The starting design is a 91-residue minibinder that lays short strands along its target, 2-C-methyl-D-erythritol 4-phosphate cytidylyltransferase from Amycolatopsis, and rests helices against it.

Target sequence: MKHVALLVADTSQGALASLRGEALLTHAVRGLIDSGCVDLTIVLDSDRRLAESESAVRAVPGAAQRYRVFSGCADRSESLRRALHVVTPTRSEVLVVHEATRARTPASLVEAVVAAVRDGAPAAVPVLPMTDTVKLVDGAARITGTSDRTRLRTLQTPMAFHADLREELAEHGPERLLDRLGAAVRLVDGHPDAGRLASEFELALAEAALAEAGGKR

Starting binder sequence: MELISESKIQLMKLALAEVTGDPEFLNPKDEDISLEDLKKKYDKKSKKISLEEYLTKIIQKRYKAGLIDENEFKALQSIVNGQDNIYEIKN

In silico complex, binder last:
């Protein structure tokens, strides 16, 4: 298994917030490792709270050789670029970009995007249908029209990329690289549990849902 | 050229109508709207919480009142946070 995840731990967006007594970052690392699709998780401490990020990751039992905490900088894109320079190309077949606040992402979604890349796609991303009307906005921030939402989607993570794209991923970032790859990108069905937990209100909803299921995530 | 959800535009108009007390913000036509002007007008009237925080409170209130379900709430929260990551399918 030669798949590496780059996990964004944006603490200003709540990556260290608690769900069922554990940080969202802890849940996300456990989820990636437990999926069976990821050999190494590189945790990007984008808010430079290294000690707290390391503490949250160390809470994942039996995974010491399955993760590394990478101290990044405040710029998310620059943190990703720096981390990609430490990933060895000869050890990786798939690169996964994911966000720690998507702490309840199902293992099946990780498996789906990795499988699509192993099946020949240069990249794979989960998408949800657009259920809203979408407007076009010009460079002066004025609304100029309505787009056809049947051709639009909402992106989620985890996003998977073939490891040969490491340099392009570092140069452009994941979203711009998807645009550059165009029609070659494999779209997989997204999942409602892959949403960000971005507020205390959303954390409370997730706590209630997990209590109803009688499970821990 | 950028893409923005109509729901975010309507929530911004609602926020402006509420903080200014002027319901005419609810009715402007799309082609008359400058999103930068809407944000500036909001910031002049509200110095305690950001527009994003205000919009978040609106959608939370709607969910608590049963006006939107959990999936609709999650979608709107992503839109409000600028995290909806709208993607156009390529052929």
């Amino acid at each position: 298994m030669k798949h590496v995840a780059l996990l964004v731990a944006d603490t200003s967006q709540g990556a260290l917030a608690s769900l069922r007594g554990e940080a969202l970052l802890t849940h996300a690392v456990r989820g990636l490792i437990d999926s069976g699709c990821v050999d190494l998780t590189i945790v990007l401490d984008s808010d430079r709270r290294l000690a707290e990020s390391e503490s949250a990751v160390r809470a994942v039992p039996g995974a010491a050789q399955r993760y590394r905490v990478f101290s990044g900088c405040a710029d998310r894109s620059e943190s990703l670029r720096r981390a990609l320079h430490v990933v060895t190309p000869t050890r990786s077949e798939v690169l996964v970009v994911h966000e720690a606040t998507r702490a309840r992402t199902p293992a099946s979604l990780v498996e789906a995007v990795v499988a699509a890349v192993r099946d020949g796609a240069p990249a794979a991303v989960p998408v949800l249908p657009m259920t809203d009307t979408v407007k076009l906005v010009d460079g002066a921030a004025r609304i100029t029209g309505t787009s056809d939402r049947t051709r639009l989607r909402t992106l989620q993570t985890p996003m998977a990329f073939h490891a040969d794209l490491r340099e392009e991923l570092a140069e452009h970032g994941p979203e711009r690289l998807l645009d550059r790859l165009g029609a070659a990108v494999r779209l997989v069905d997204g999942h409602p549990d892959a949403g960000r937990l971005a507020s205390e209100f959303e954390l409370a909803l997730a706590e209630a849902a997990l209590a109803e299921a009688g499970g821990k995530r | 050229m950028e893409l923005i959800s109509e729901s975010k535009i309507q929530l911004m108009k609602l926020a402006l109508a509420e903080v200014t007390g002027d319901p005419e913000f609810l009715n402007p036509k799309d082609e008359d709207i400058s999103l930068e002007d809407l944000k500036k007008k909001y910031d002049k009237k509200s110095k305690k919480i950001s527009l994003e925080e205000y919009l978040t409170k609106i959608i939370q209130k709607r969910y608590k009142a049963g006006l939107i379900d959990e999936n609709e709430f999650k979608a709107l929260q992503s839109i409000v946070n600028g995290q909806d990551n709208i993607y156009e399918i390529k052929n």

The binder's first strand and its flanking residues form backbone hydrogen bonds with target T133, K135 and V137, while binder I9, I33 and L35 cover target I143 and V137. The stretch around the second strand pairs with target R151, R153 and L155. Binder helices 4 and 5 lean on target F201, E202 and L205. Every structure here, and every gain, loss or neutral effect, is a computational estimate rather than a measurement.

What does I4A+S5N+D32W+Y63W do to the starting design? It scores far below it and is dropped. The variant cannot be placed reliably, so its contacts are unknown. Alanine shrinks a first-strand side chain that lay against target K135 and V137, asparagine alters the partner of target D132, and tryptophans add bulk near target R142 and F201. Any of these could contribute.

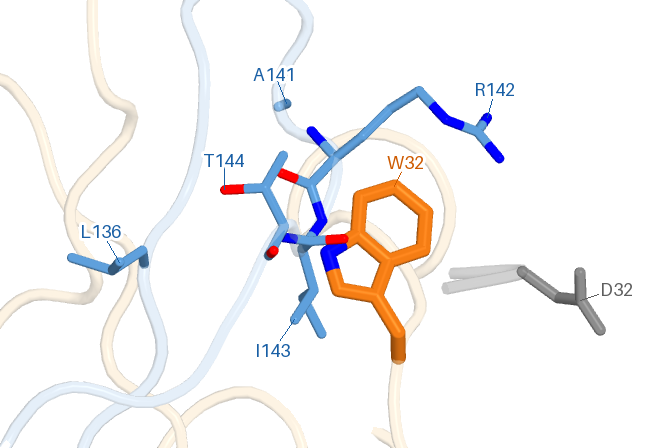
D32W, with the variant laid onto the earlier pose, shows the old side chain in gray, the new in orange, and target residues including R142 and I143 in blue. Each close-up shows one of several predicted models, with close polar atoms joined by dashes; the text counts only contacts that most of the models share.

How does M1A fare? It is predicted to be harmless, but brings no gain and is not kept. The binder's terminal methionine rested on target L136 and V137, whereas alanine only grazes V137. That contact seems to matter little, perhaps because chain ends are mobile.

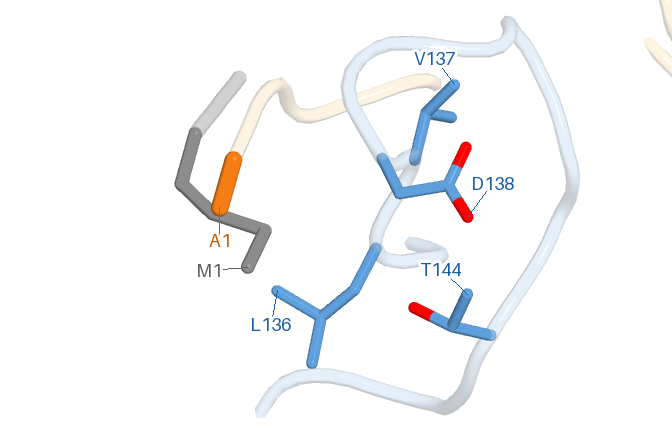
M1A is shown with target L136 and V137.

What follows from S34N+Q77F? The pair is predicted to boost binding and becomes the current lead. In a binder loop, N34 turns serine's glancing contacts into a hydrogen bond to the backbone of target A140 and packing against A141. In helix 5, glutamine met only target E202, while F77 also covers A198 and S199. Longer polar reach and a broader ring are both plausible benefits, although binder S5 loses its hydrogen bond to target D132.

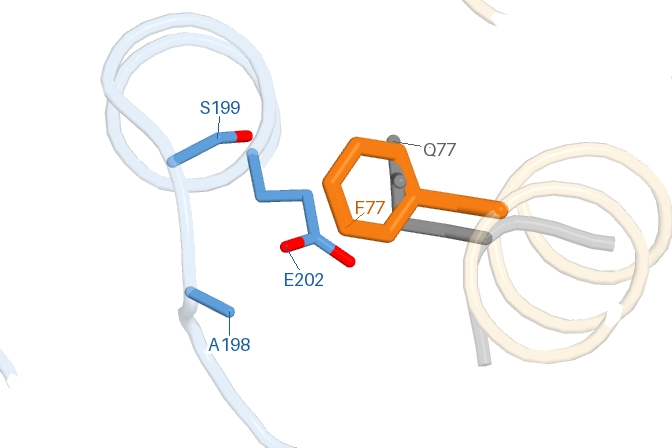
Q77F is shown with target A198, S199 and E202.

Where does E2F+I4Y land? It scores level with the current lead and is set aside. Both binder positions keep their backbone bonds to target V137 and K135. F2 adds packing against V137, while Y4 retains V137 but gives up isoleucine's side-chain contact with K135. The strand pairing apparently tolerates rings here.

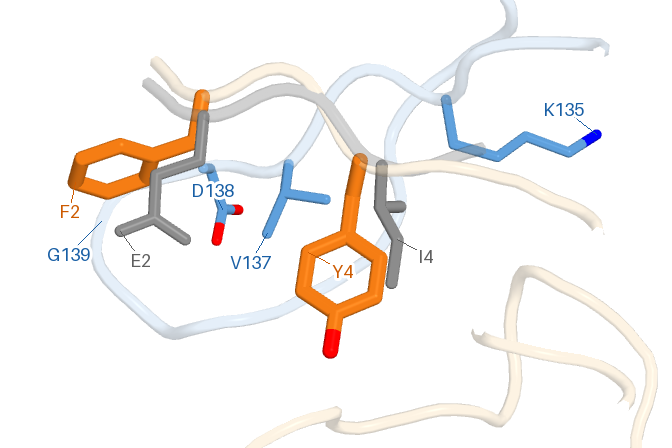
E2F+I4Y appears with target K135 and V137.

What is the effect of S5A+I9A? It is computed to be strongly unfavorable and is discarded. Binder S5 lay against target D132, and I9, in helix 1, against K135 and I143. No dependable placement emerges for the variant. Losing the hydroxyl, the hydrophobic bulk or both may undermine this end of the interface.

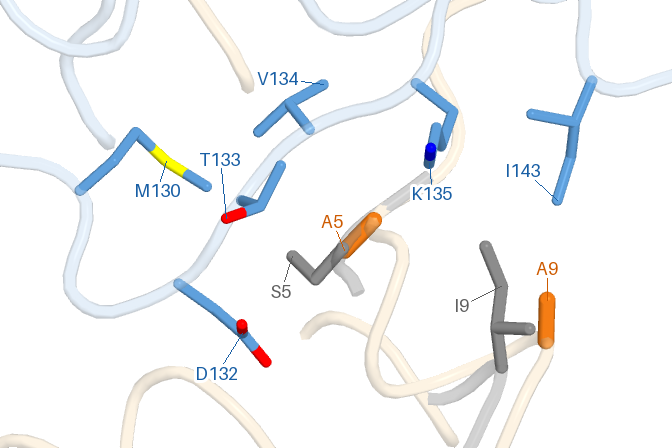
S5A+I9A is drawn with target D132, K135 and I143.

How does F73Q+K74E+Y87F+I89L compare? It underperforms in silico, so the current lead stands. In helix 5, Q73 largely loses phenylalanine's hydrophobic contact with target F201 and L205, while E74 removes a positive charge near target R104. In the second strand, F87 trades target L187 for L178, and nearby L89 loses a hydrogen bond to target R151. The losses may outweigh any relief of charge repulsion.

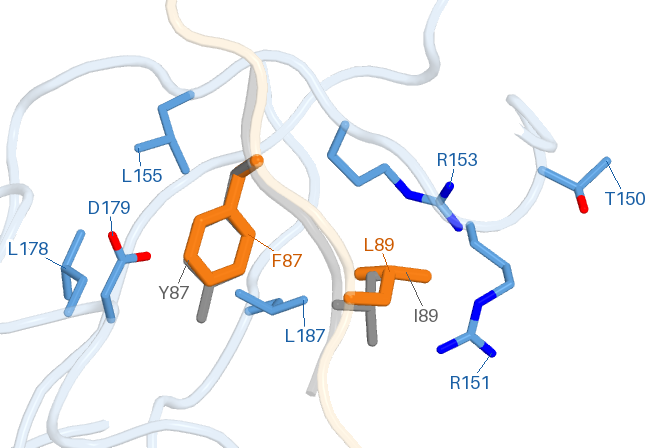
Y87F+I89L appears with target R151, R153, L155, L178 and L187.

What happens with E2R+L3F+P28L+N81E? This variant outperforms the current lead in silico and replaces it. Binder L3 touched target V134, but F3 extends from the first strand across V134, L136, S147 and L152, a mostly hydrophobic patch suited to a ring. Binder R2 keeps the backbone bond to target V137, L28 makes no lasting contact, and E81 only brushes target R196. F3 is the likeliest contributor, though it is not tested alone.

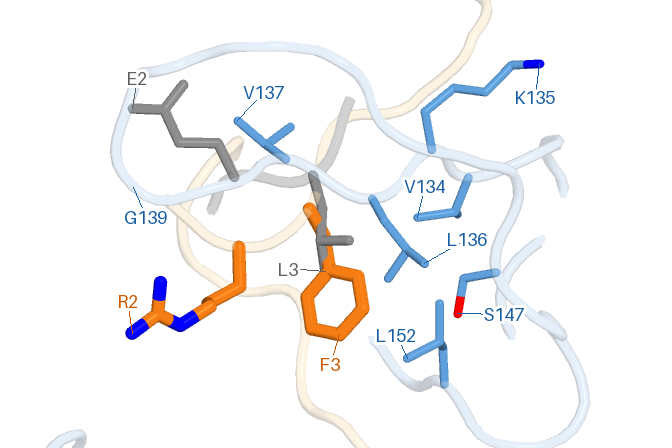
E2R+L3F is shown with target V134, L136, V137, S147 and L152.

What does R2V+I9F+N34S+E36V bring? It is predicted to diminish binding sharply and is dropped. Binder S34 lacks asparagine's hydrogen bond to target A140. V2 still pairs with target V137, and V36 still meets target A141. F9 keeps isoleucine's partners, but binder I33 loses target I143, so the larger ring may crowd that patch. The contacts do not clearly explain so large a fall.

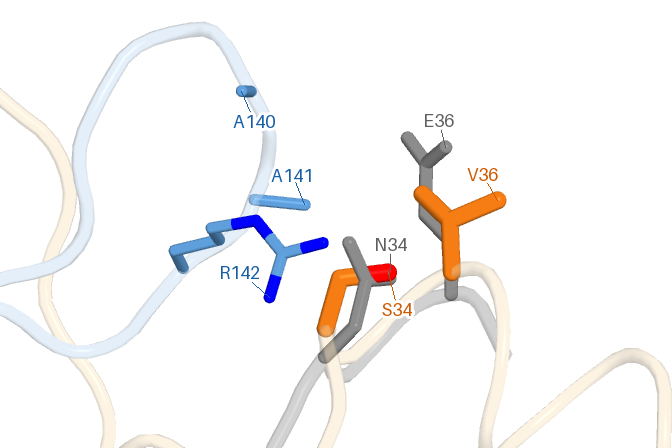
N34S+E36V is drawn with target A140, A141 and R142.

How does the design respond to F73M+I79A? The computed effect is neutral, and neither helix 5 edit is kept. Methionine, also large and hydrophobic, covers target F201 and L205 as phenylalanine did. Alanine gives up isoleucine's contact with target D132, a pairing of hydrocarbon and charge that probably offered little.

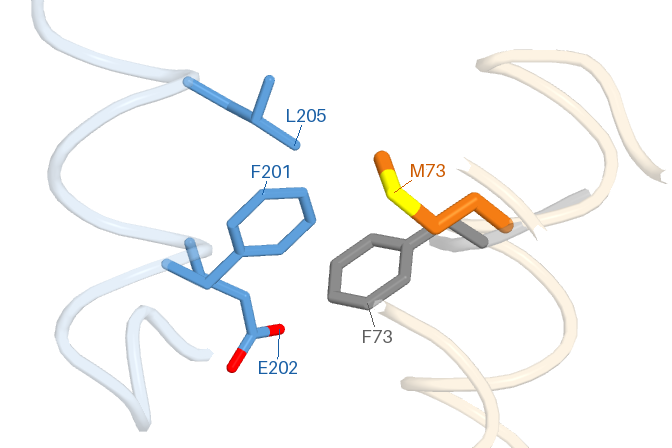
F73M appears with target F201, E202 and L205.

What comes of E36G+F77L+Y87W+E88F? It scores far below the current lead and is discarded. Binder Y87 had a backbone bond to target R153 and lay against L155 and L187. W87 loses these and faces M130, V134 and L152, while position 88 moves from target L152 to L178 and D179. This suggests that the second strand has slipped out of its pairing. Binder G36 also nearly loses target A141, whereas L77 retains target E202.

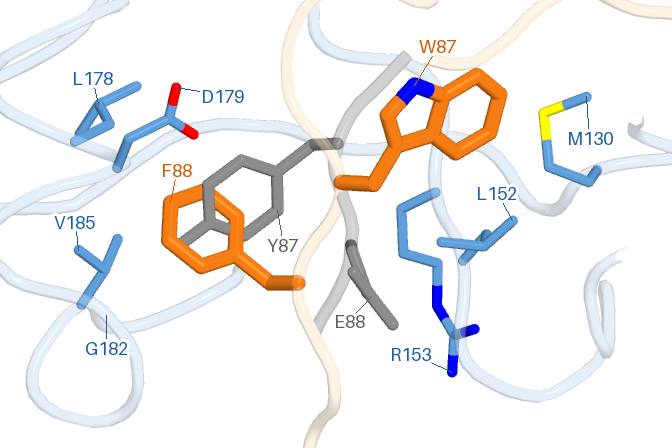
Y87W+E88F is shown with target M130, L152, R153, L178 and D179.

What does G82N do? It is predicted to be helpful and joins the current lead. Glycine, at the end of binder helix 5, had no persistent target contact. Asparagine reaches target T154, and neighboring binder E81 gains a backbone hydrogen bond with target R196. The gain belongs to this single edit, probably because a modest polar side chain fills unused space beside polar target residues.

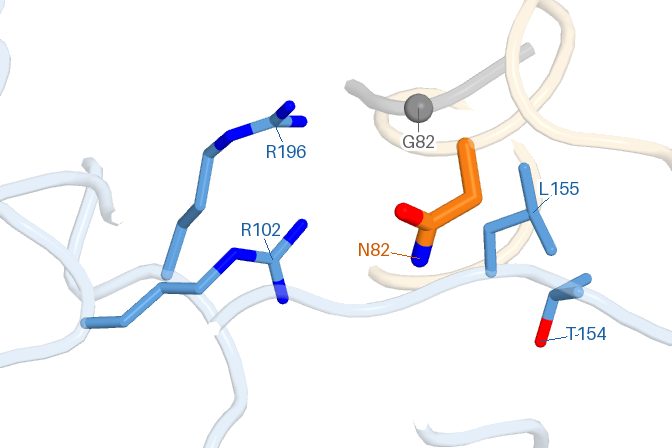
G82N is drawn with target R102, T154, L155 and R196.

Where does M1Q+N85L stand? It scores about the same as the current lead and is not adopted. Binder Q1 improves on methionine's faint contact, touching target L136 and hydrogen bonding to the V137 backbone. Loop residue L85 keeps its backbone bond with target L155, but its side chain shifts to E175. Binder D84 gains salt bridges to target R102 and R196, while the contacts that came with N82 disappear, so gains and losses may cancel.

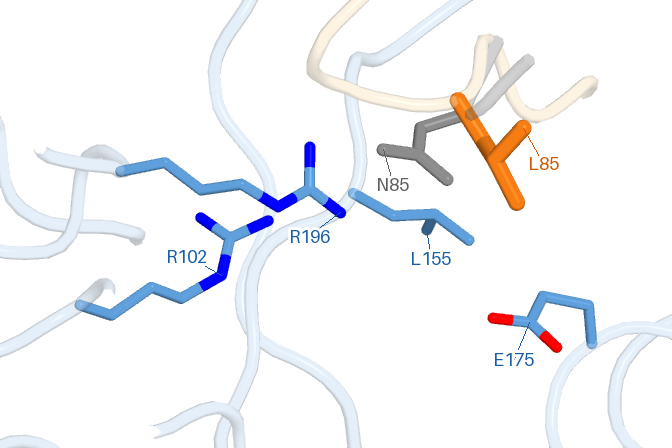
N85L appears with target R102, L155, E175 and R196.

And what of I79A+N85L? It is predicted to be harmless, without displacing the current lead. Binder A79 only skims target D132, and L85 preserves both the backbone bond and the packing with target L155. Isoleucine 79 again looks dispensable, and position 85 seems to work mainly through its backbone.

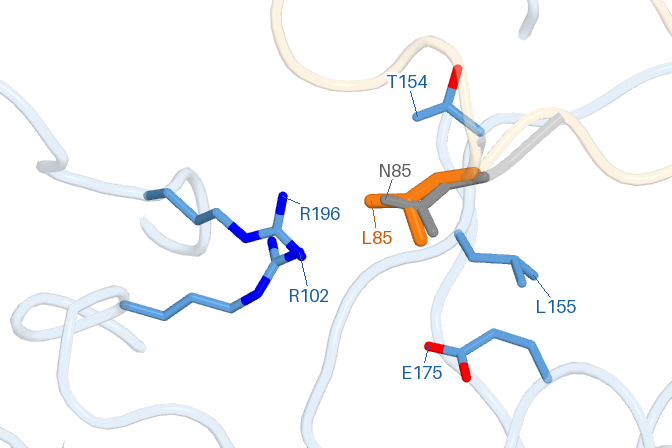
N85L is shown with target T154, L155 and E175.

How does F3M+N34A+L35I+F73N turn out? It is computed to be unfavorable and is dropped. Binder M3 loses target L136 and S147, and A34 loses the hydrogen bond to target A140. In helix 3, I35 shifts from target V137 to I143, while polar N73 in helix 5 lets go of target L205. Several parts of the interface thin out together, so no one edit can be blamed.

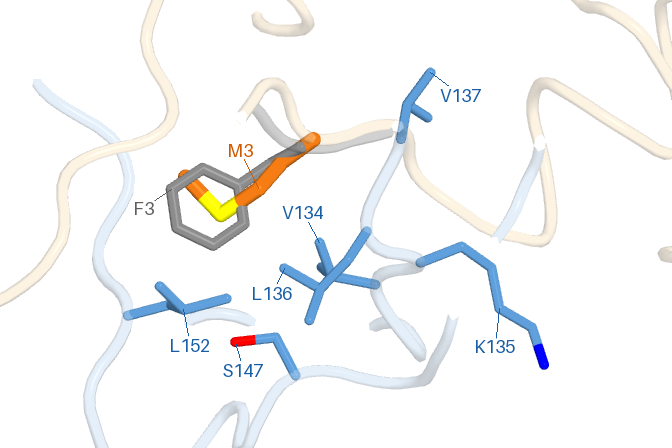
F3M is drawn with target V134, L136, S147 and L152.

What results from L35R+K90V? The pair is predicted to be very harmful and is discarded. Binder R35 keeps the backbone bond with target A141 but loses leucine's contact with V137. Near the binder's tail, V90 touches target A183 but no longer G182, and binder N82 also loses target T154. A charge beside a hydrophobic patch is a plausible cause, though not an isolated one.

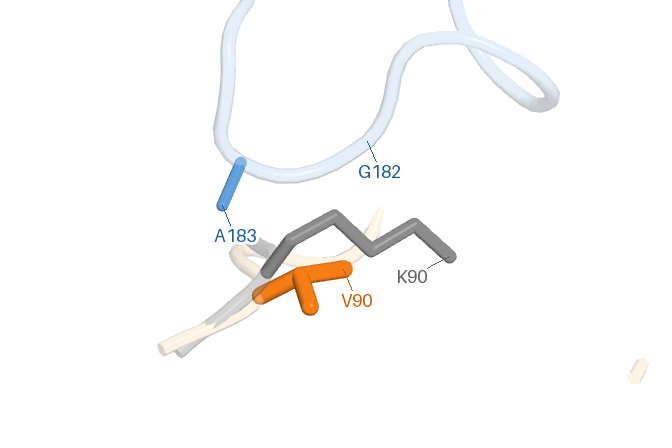
K90V appears with target G182 and A183.

How does I4D+E88W perform? It underperforms by a wide margin in silico and is dropped. Binder I4 lay against target V137 and E88 against target L152, but the variant has no trustworthy placement to compare. Aspartate suits both strands and hydrophobic neighbors poorly, and tryptophan may disturb the second strand.

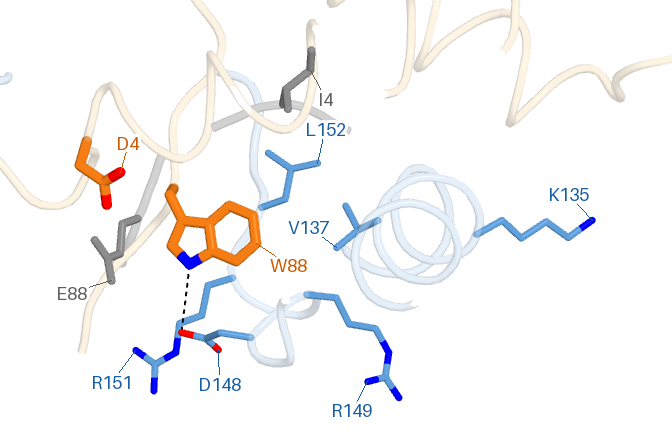
I4D+E88W is shown with target K135, V137, R151 and L152.

What is the outcome of N71K? It leaves predicted binding essentially unchanged and is not kept. Neither side chain at this helix 5 position stays in contact with the target, which probably explains the indifference.

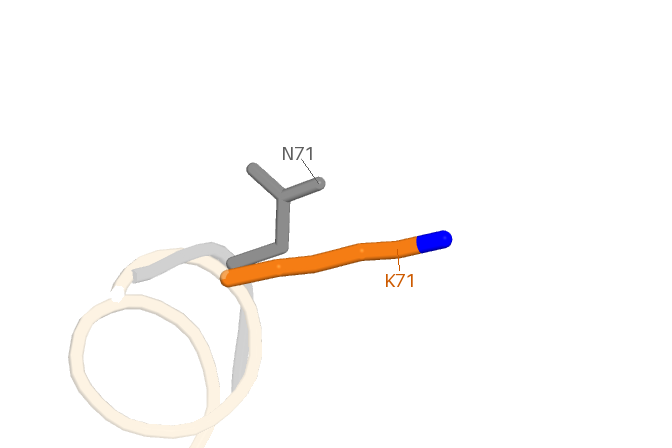
N71K is shown with no target residue close enough to draw.

The best design overall carries E2R+L3F+P28L+S34N+Q77F+N81E+G82N. It scores far above the starting design, and its interface is predicted with confidence.

Final binder sequence: MRFISESKIQLMKLALAEVTGDPEFLNLKDEDINLEDLKKKYDKKSKKISLEEYLTKIIQKRYKAGLIDENEFKALFSIVENQDNIYEIKN

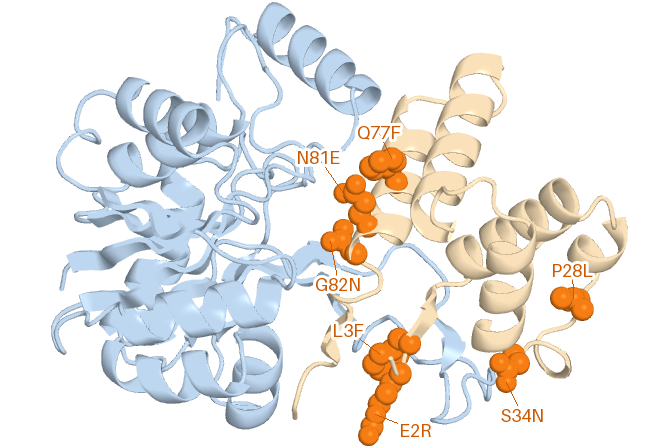
The final complex shows the target in pale blue and the binder in pale orange, with side chains that differ from the start as orange spheres.

Against this target, the predictions favor a binder that pairs its backbone with both the T133 to V137 and the R151 to L155 stretches. Side-chain preferences are less certain, since most come from combined edits. Near the binder's first strand, they point to phenylalanine at 3 for the patch around target L136, a bulky residue such as isoleucine or tyrosine at 4, and retention of S5 and I9. Asparagine at 34 reaches the target A140 backbone, and leucine at 35 covers target V137. Helix 5 is best served by phenylalanine or methionine at 73 against target F201 and L205, phenylalanine at 77 by target A198, and asparagine at 82 beside target T154. Binder positions 1, 71, 79 and 85 tolerate the replacements tried. The predictions argue against small or charged residues at 4, alanine or phenylalanine at 9, arginine at 35, polar amides at 73, and replacing the second strand's Y87 and E88 with bulkier aromatics.